# Reading a nanobody interface on a MarR-type protein

A lone methionine lies among leucines and polar side chains at this site on the target, an HTH marR-type domain-containing protein. The binder is a nanobody. Every structure and binding effect here is a computed estimate, untested by experiment.

Target sequence: MARDESVRQIRSAVVRLARRLRAERPADALSGTKISVLASLLRNGTLSAGDLAQLERLQPQSLTRVLASLQADGLVTRSRDPLDRRQSVIGLTEAGLAALSADMQARERWLAKAMDVELSQDERALLARAAELMDRLADG

Starting nanobody: QVQLVESGGGLVQAGGSLRLSCAASGSLLGFNLIGWYRQAPGKQRELVAAILDLHMIHYADSVKGRFTLSRDNAKNTVYLQMNSLKPEDTAVYYCNVKGEGDYWGQGTQVTVSS

A model of the two together, with the target as the first chain:
Amino acid sequence: MARDESVRQIRSAVVRLARRLRAERPADALSGTKISVLASLLRNGTLSAGDLAQLERLQPQSLTRVLASLQADGLVTRSRDPLDRRQSVIGLTEAGLAALSADMQARERWLAKAMDVELSQDERALLARAAELMDRLADG
Amino acid sequence: QVQLVESGGGLVQAGGSLRLSCAASGSLLGFNLIGWYRQAPGKQRELVAAILDLHMIHYADSVKGRFTLSRDNAKNTVYLQMNSLKPEDTAVYYCNVKGEGDYWGQGTQVTVSS
């Protein structure tokens, strides 16, 4: 069935391209775990350390080391949880948002160059339209 | 090179509303972080609201539920709808875009009287 072949092709292409985008990280890029933590704070706002550990599926000790590093670099804030003074409340800073933006931009820079080299203008337009469809599928 | 021009600031009573606009001289599509920052006298500049990527919107806790960030790519304009304004919202509000550069507007004053 033509539908089964196209579904398989689309899944494979998405996975392969996502893997390549992930591989185009600069040598001094933030770790994947740090990026994931920053993205969670972007999406959810300020979170307790406990809630953040649960969202990230991290052991508390692993998250503590990550947060210490992020805080030392000025990418997150840490304050006391008003409901549990022994637990931290974690927020995203302006610098943390900028770091997340820079990470995404580095990956997009490779993609933009690859599209310019490998695709015609019509093919770039087609791919942009396909991305709209992929967004609909992801939201559905 | 992109120039940013903010408008819509002014004096408003507490509980009132203002809509800030930031018009860019060129396309905003080259920028993956677009947002509003504010600075009150004697305080550090702080993030108010930003769009990361195409659709991930972040609000500072102090404005969540009261402010709404939106963009119109056809007009190269970013908006900040500010409702239920408080004297604590008094500040100069700056538009910023980051991506193929890092550009700031000159700012627009918002003053909320008690």

Numbering runs sequentially along each chain, without an antibody scheme. Each trial edits the best design so far, initially the starting nanobody, and is compared with it.

## Trial 1

What is the verdict on Ala50Ser+Leu52Ser: tighter, looser or the same binding?

Prediction: Much looser, with no reliable pose. In CDR2, Ala50 only grazes target Leu97, but Leu52 nestles against target Leu42, Leu97, Leu100, Ser101 and Met104. Small, polar serine probably cannot fill that greasy patch, though neither edit is tested alone. Both are dropped.

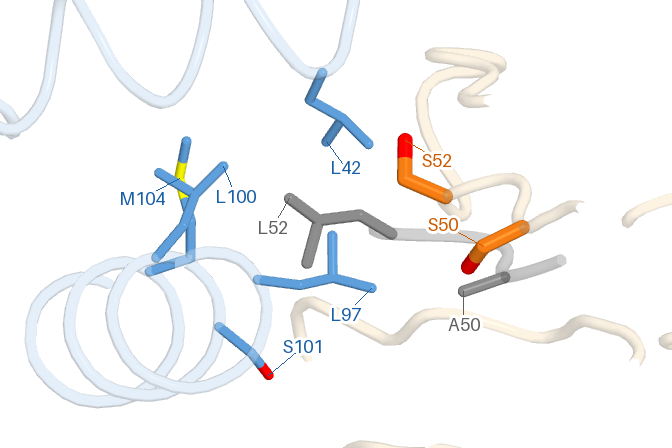
Leu52Ser+Ala50Ser near target Leu42, Leu97 and Met104, with old side chains gray, new ones orange and target residues blue. The close-ups each come from a single predicted structure, whose polar contacts are dashed; the text goes by what most predictions agree on, which may be fewer bonds.

## Trial 2

What happens to binding when the nanobody carries Met56Tyr+His58Phe?

Prediction: It probably stays level. In CDR2, Tyr56 keeps target Leu42 and trades Met104 for Arg43. Phe58 still touches target Leu42 and Leu92 but cannot make histidine's hydrogen bond to the Leu42 backbone. Gains and losses may cancel, and the pair is set aside.

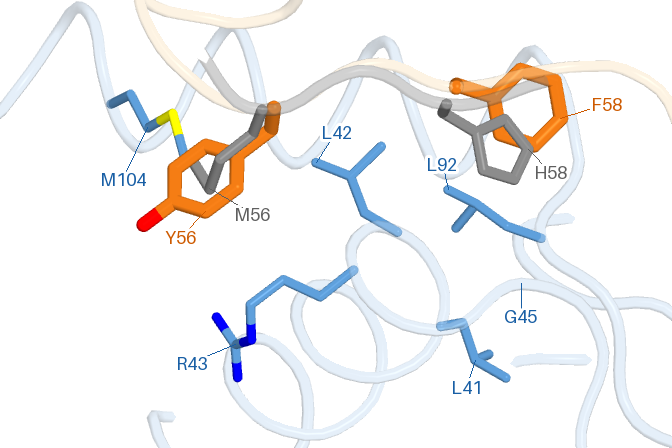
His58Phe+Met56Tyr beside target Leu42, Arg43, Leu92 and Met104.

## Trial 3

How would His58Tyr+Gly101Asp change engagement with the target?

Prediction: It leaves engagement about unchanged. Tyr58 rests on target Leu42 and Leu97, giving up Leu92 and the hydrogen bond, so ring packing may compensate. Binder position 101, in CDR3, makes no lasting contact either way. Neither edit is kept.

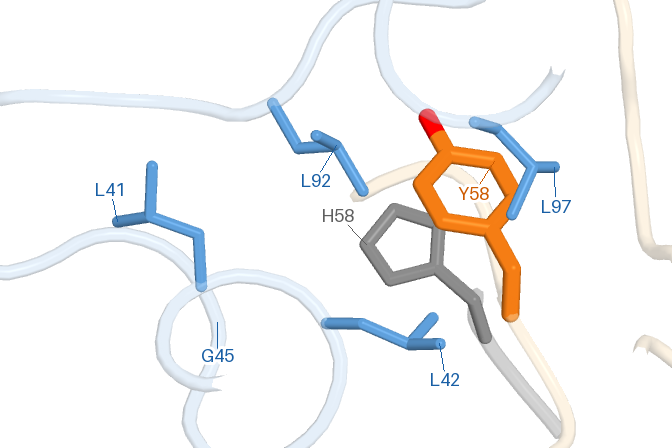
His58Tyr with target Leu42, Leu92 and Leu97.

## Trial 4

Is Asn32Lys+Leu52Met a favourable change for binding?

Prediction: No, strongly unfavourable, and no dependable pose emerges. Asn32, in CDR1, hydrogen-bonds to target Ser101, including its backbone. Lysine may be too long to copy this, and flexible methionine may fit Leu52's patch less well. Both are discarded.

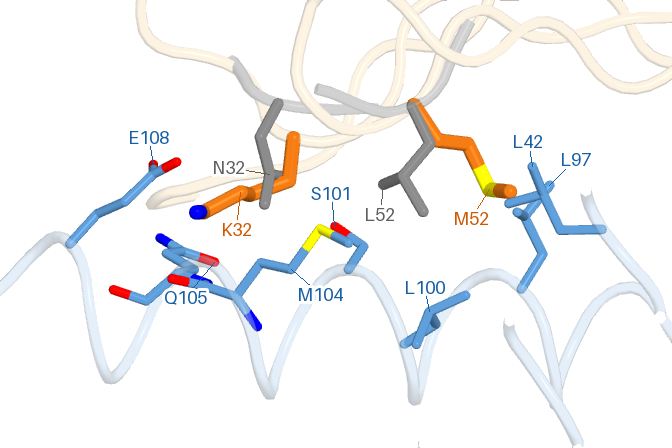
Leu52Met+Asn32Lys laid onto the earlier pose, near target Leu42, Leu97, Ser101 and Met104.

## Trial 5

How does Asp53Lys+His58Met change affinity?

Prediction: It probably lowers it sharply, leaving the pose uncertain. Asp53, in CDR2, touches target Met104 and sits near the like-charged Glu108, so lysine looks attractive on paper. Any benefit may be outweighed by its length or by losing the ring at binder position 58. Neither is kept.

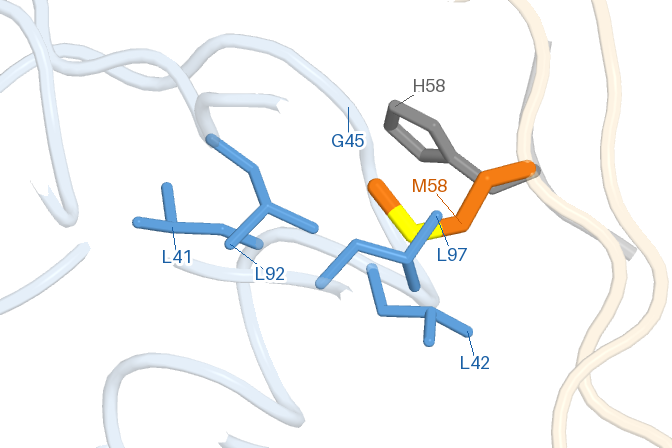
His58Met laid onto the earlier pose, near target Leu42, Leu92 and Leu97.

## Trial 6

Does the nanobody bind better with Asn32Gly+Leu52Ile+Gly99Leu?

Prediction: No, worse. Ile52 retains all of leucine's partners, but Gly32 loses the hydrogen bonds to target Ser101. In CDR3, Leu99 leans on target Gln105, where glycine made a backbone hydrogen bond. The lost polar contacts are the likelier cause, and the edits are dropped.

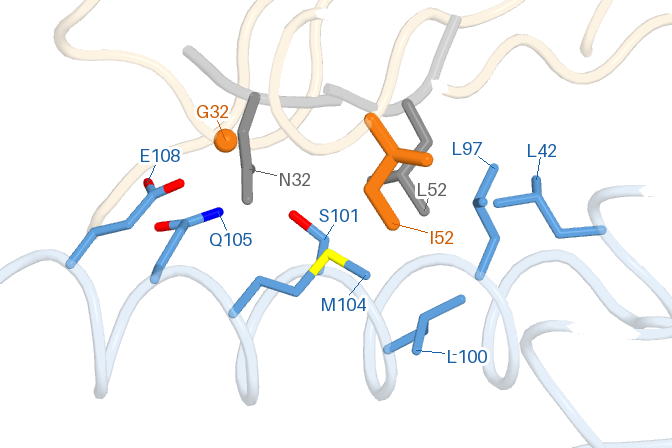
Leu52Ile+Asn32Gly among target Leu42, Leu97, Ser101, Met104 and Gln105.

## Trial 7

Is binding tighter, looser or the same with Asn32Asp+Gly99Asn?

Prediction: Far looser, without a trustworthy pose. Aspartate matches Asn32's shape but cannot donate a side-chain hydrogen bond to target Ser101, and it brings negative charge toward target Glu108. Asn99 might also disturb the backbone bond to target Gln105. Both are discarded.

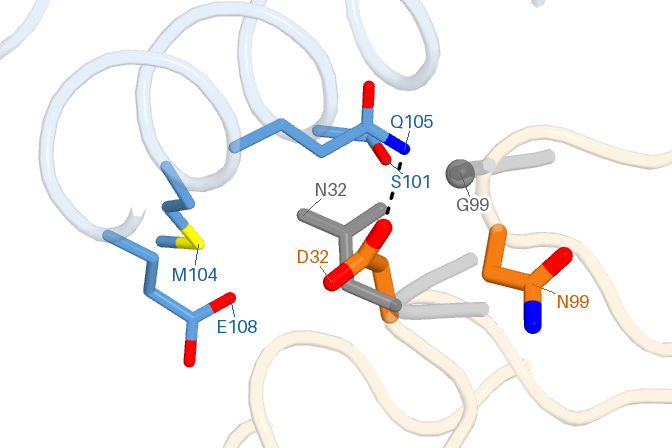
Asn32Asp+Gly99Asn near target Ser101, Gln105 and Glu108.

## Trial 8

What happens to binding with Gly30Arg+His58Tyr?

Prediction: It probably holds steady. Position 30, in CDR1, stays out of regular contact. Tyr58 keeps target Leu42 and Leu92 without histidine's hydrogen bond, while binder Asn32 gains one to target Gln105. Another aromatic ring again seems tolerated, but neither edit is adopted.

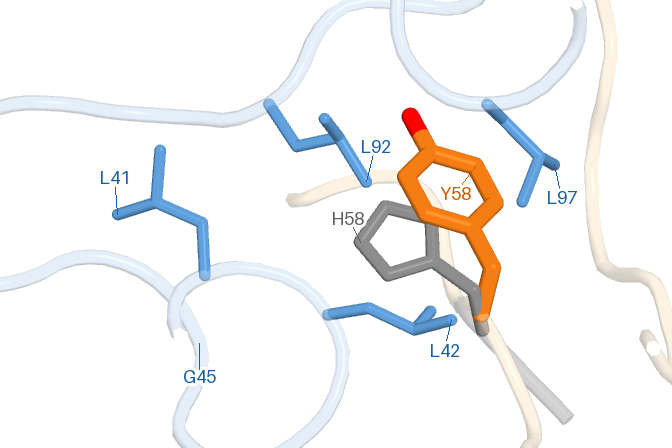
His58Tyr against target Leu42, Leu92 and Leu97.

## Trial 9

How would Leu33Val+Gly99Asp alter engagement?

Prediction: It weakens engagement greatly, and no convincing pose remains. Leu33, in CDR1, lies against target Leu97 and Ser101, which shorter valine may not reach. Asp99 adds a charge where glycine bonded to target Gln105 through backbone alone. Either could be responsible, and both are dropped.

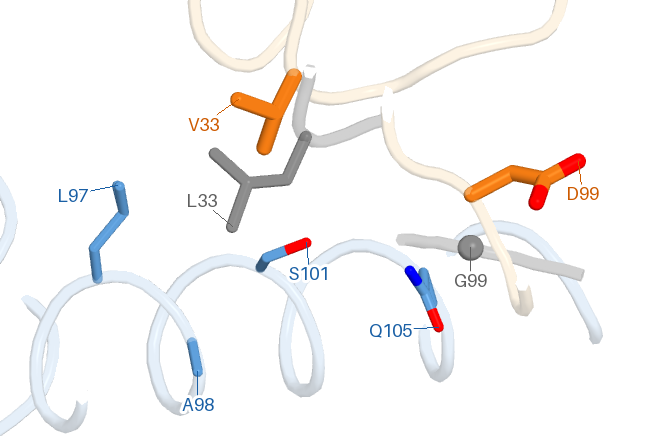
Leu33Val+Gly99Asp near target Leu97, Ser101 and Gln105.

## Trial 10

Would Asn32Asp+Asp53Glu+Ile57Gly be favourable for binding?

Prediction: No, highly unfavourable, with the pose unresolved. Asp32 again removes a hydrogen-bond donor facing target Ser101, and Glu53 could carry its charge closer to target Glu108. Ile57 only brushes target Leu42, but glycine there may loosen CDR2. None is kept.

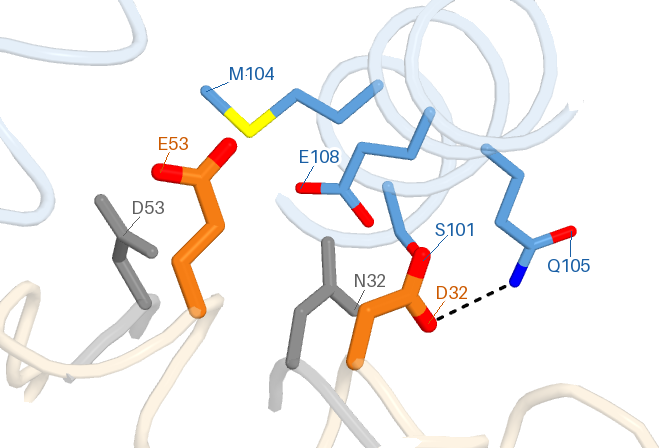
Asn32Asp+Asp53Glu near target Ser101, Met104 and Glu108.

## Trial 11

What does Met56Tyr+Ile57Pro+His58Phe do to affinity?

Prediction: It probably raises it. Tyr56 meets target Leu42 and Arg43, while Phe58 forgoes the hydrogen bond and spreads across target Leu42, Leu92, Thr93 and Leu97. Only Pro57 separates this design from trial 2. Since it hardly touches the target, it may help by shaping the backbone between the rings. All three edits carry forward, despite lost framework contacts with target Thr46, Glu94 and Leu97.

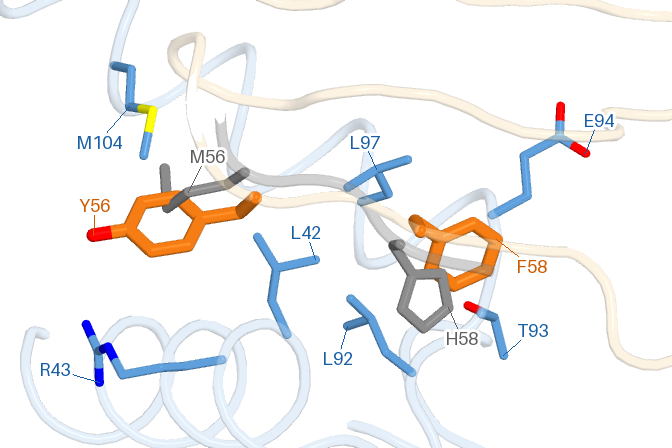
His58Phe+Met56Tyr with target Leu42, Arg43, Leu92, Thr93 and Leu97.

## Trial 12

Does Asn32Tyr+Asp53Lys+Phe58Trp make the nanobody bind better?

Prediction: No, far worse, with no credible pose. Asn32 now hydrogen-bonds to target Ser101 and Gln105, an arrangement bulky tyrosine is unlikely to preserve. Tryptophan may overfill Phe58's space, and Lys53 again replaces a contact with target Met104. The causes cannot be separated, and all are discarded.

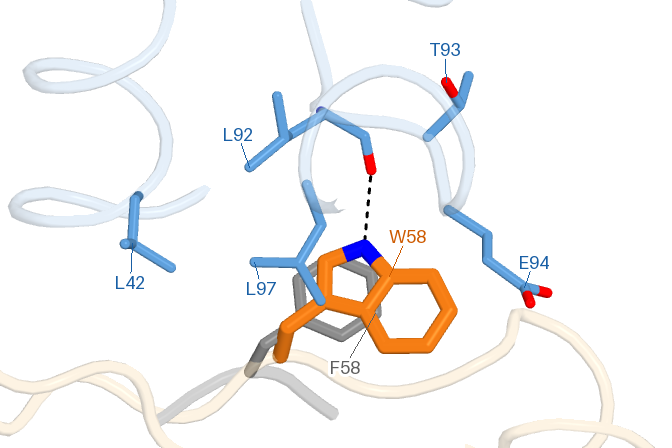
Phe58Trp near target Leu42, Leu92, Thr93 and Leu97.

## Trial 13

What is the verdict on Phe31Tyr+Gly99Ser: tighter, looser or the same?

Prediction: Tighter. Gly99 only skims target Gln105 in the best design so far, and Ser99 restores the backbone hydrogen bond, perhaps by steadying CDR3. Position 31, in CDR1, has no persistent contact with either ring, though an indirect contribution is possible. Both edits carry forward.

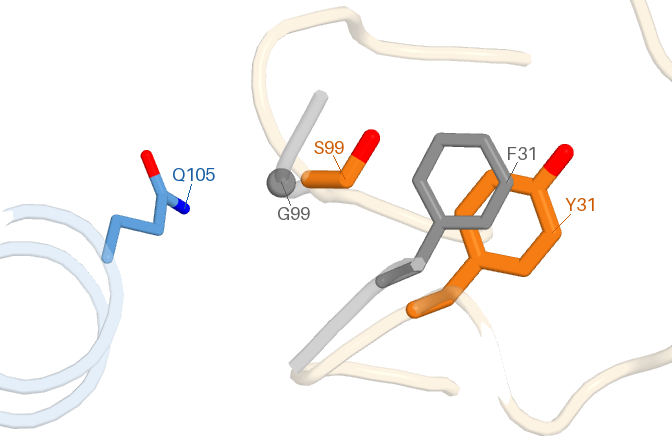
Gly99Ser+Phe31Tyr with target Gln105.

## Trial 14

What becomes of binding with Asn32Phe+Tyr56Asp+Phe58Ser?

Prediction: It probably deteriorates severely, and the pose shifts. Phe32 touches target Ser101, Met104, Gln105 and Glu108 but loses asparagine's hydrogen bonds. Asp56 falls out of contact. Ser58 bonds to the target's Leu42 backbone but gives up the ring's leucine contacts, and binder Leu33 and Leu52 leave target Leu97. The new contacts apparently cannot repay these losses. None is kept.

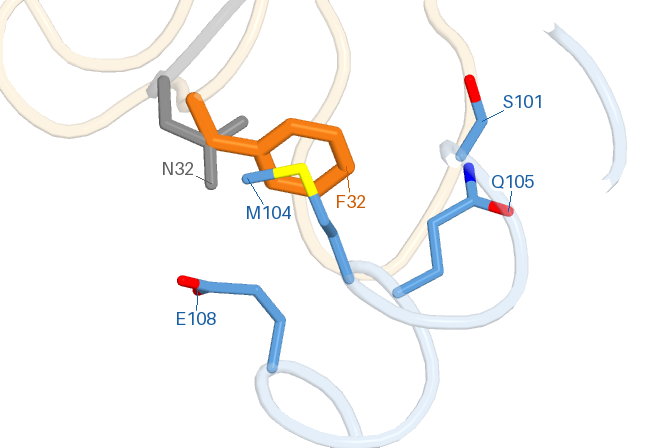
Asn32Phe near target Ser101, Met104, Gln105 and Glu108, with the old binder laid onto the new pose.

## Trial 15

How would Tyr56Met+Phe58Tyr+Ser99Gly affect engagement?

Prediction: It weakens engagement greatly. Met56 trades target Arg43 for Met104, Tyr58 loses target Leu92 and Thr93, and Gly99 loses the bond to target Gln105. Each residue was tolerated earlier, so the surrounding sequence probably matters, and contacts only partly explain so large a drop. The edits are dropped.

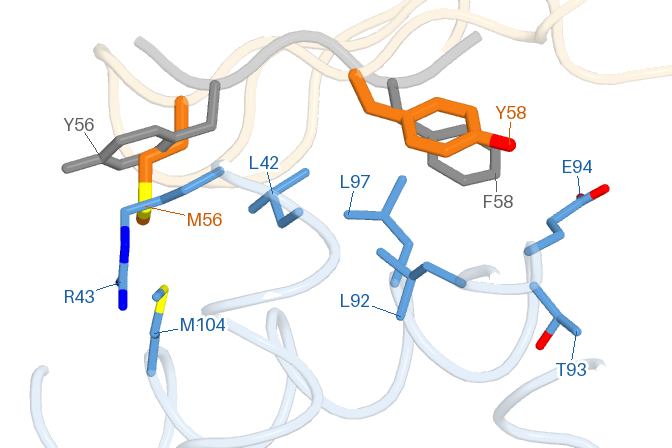
Phe58Tyr+Tyr56Met among target Leu42, Arg43, Leu92, Thr93 and Met104.

## What this target wants

The best design overall comes from trial 13 and carries Phe31Tyr+Met56Tyr+Ile57Pro+His58Phe+Gly99Ser. It is predicted to bind far better than the start, with moderate confidence in the interface.

Final nanobody: QVQLVESGGGLVQAGGSLRLSCAASGSLLGYNLIGWYRQAPGKQRELVAAILDLHYPFYADSVKGRFTLSRDNAKNTVYLQMNSLKPEDTAVYYCNVKSEGDYWGQGTQVTVSS

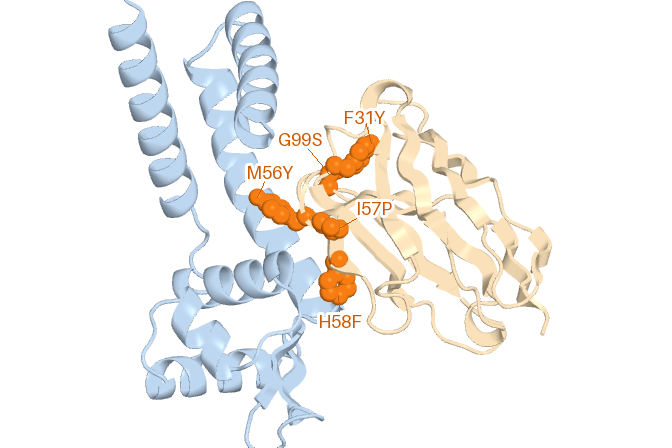
The final complex, target pale blue and binder pale orange, with side chains changed from the start as orange spheres.

The predictions favor a hydrophobic centre, with binder Leu52 on the patch formed by target Leu42, Leu97, Leu100 and Met104, and binder Leu33 against Leu97. Beside it, they favor the binder's Tyr56, Pro57 and Phe58 together, the rings covering target Leu42, Arg43 and Leu92.

At the polar edge, they favor binder Asn32, a compact amide bonding to target Ser101 and Gln105, and a small residue at binder position 99, preferably serine, whose backbone reaches Gln105. Binder Glu100, never edited, adds a modelled salt bridge to target Arg109.

Because edits came in groups, the cautions are tentative. The predictions argue against replacing Asn32, shrinking Leu33 or Leu52, putting larger side chains than serine at 99, removing the ring at 58, or lengthening Asp53, even to reverse its charge.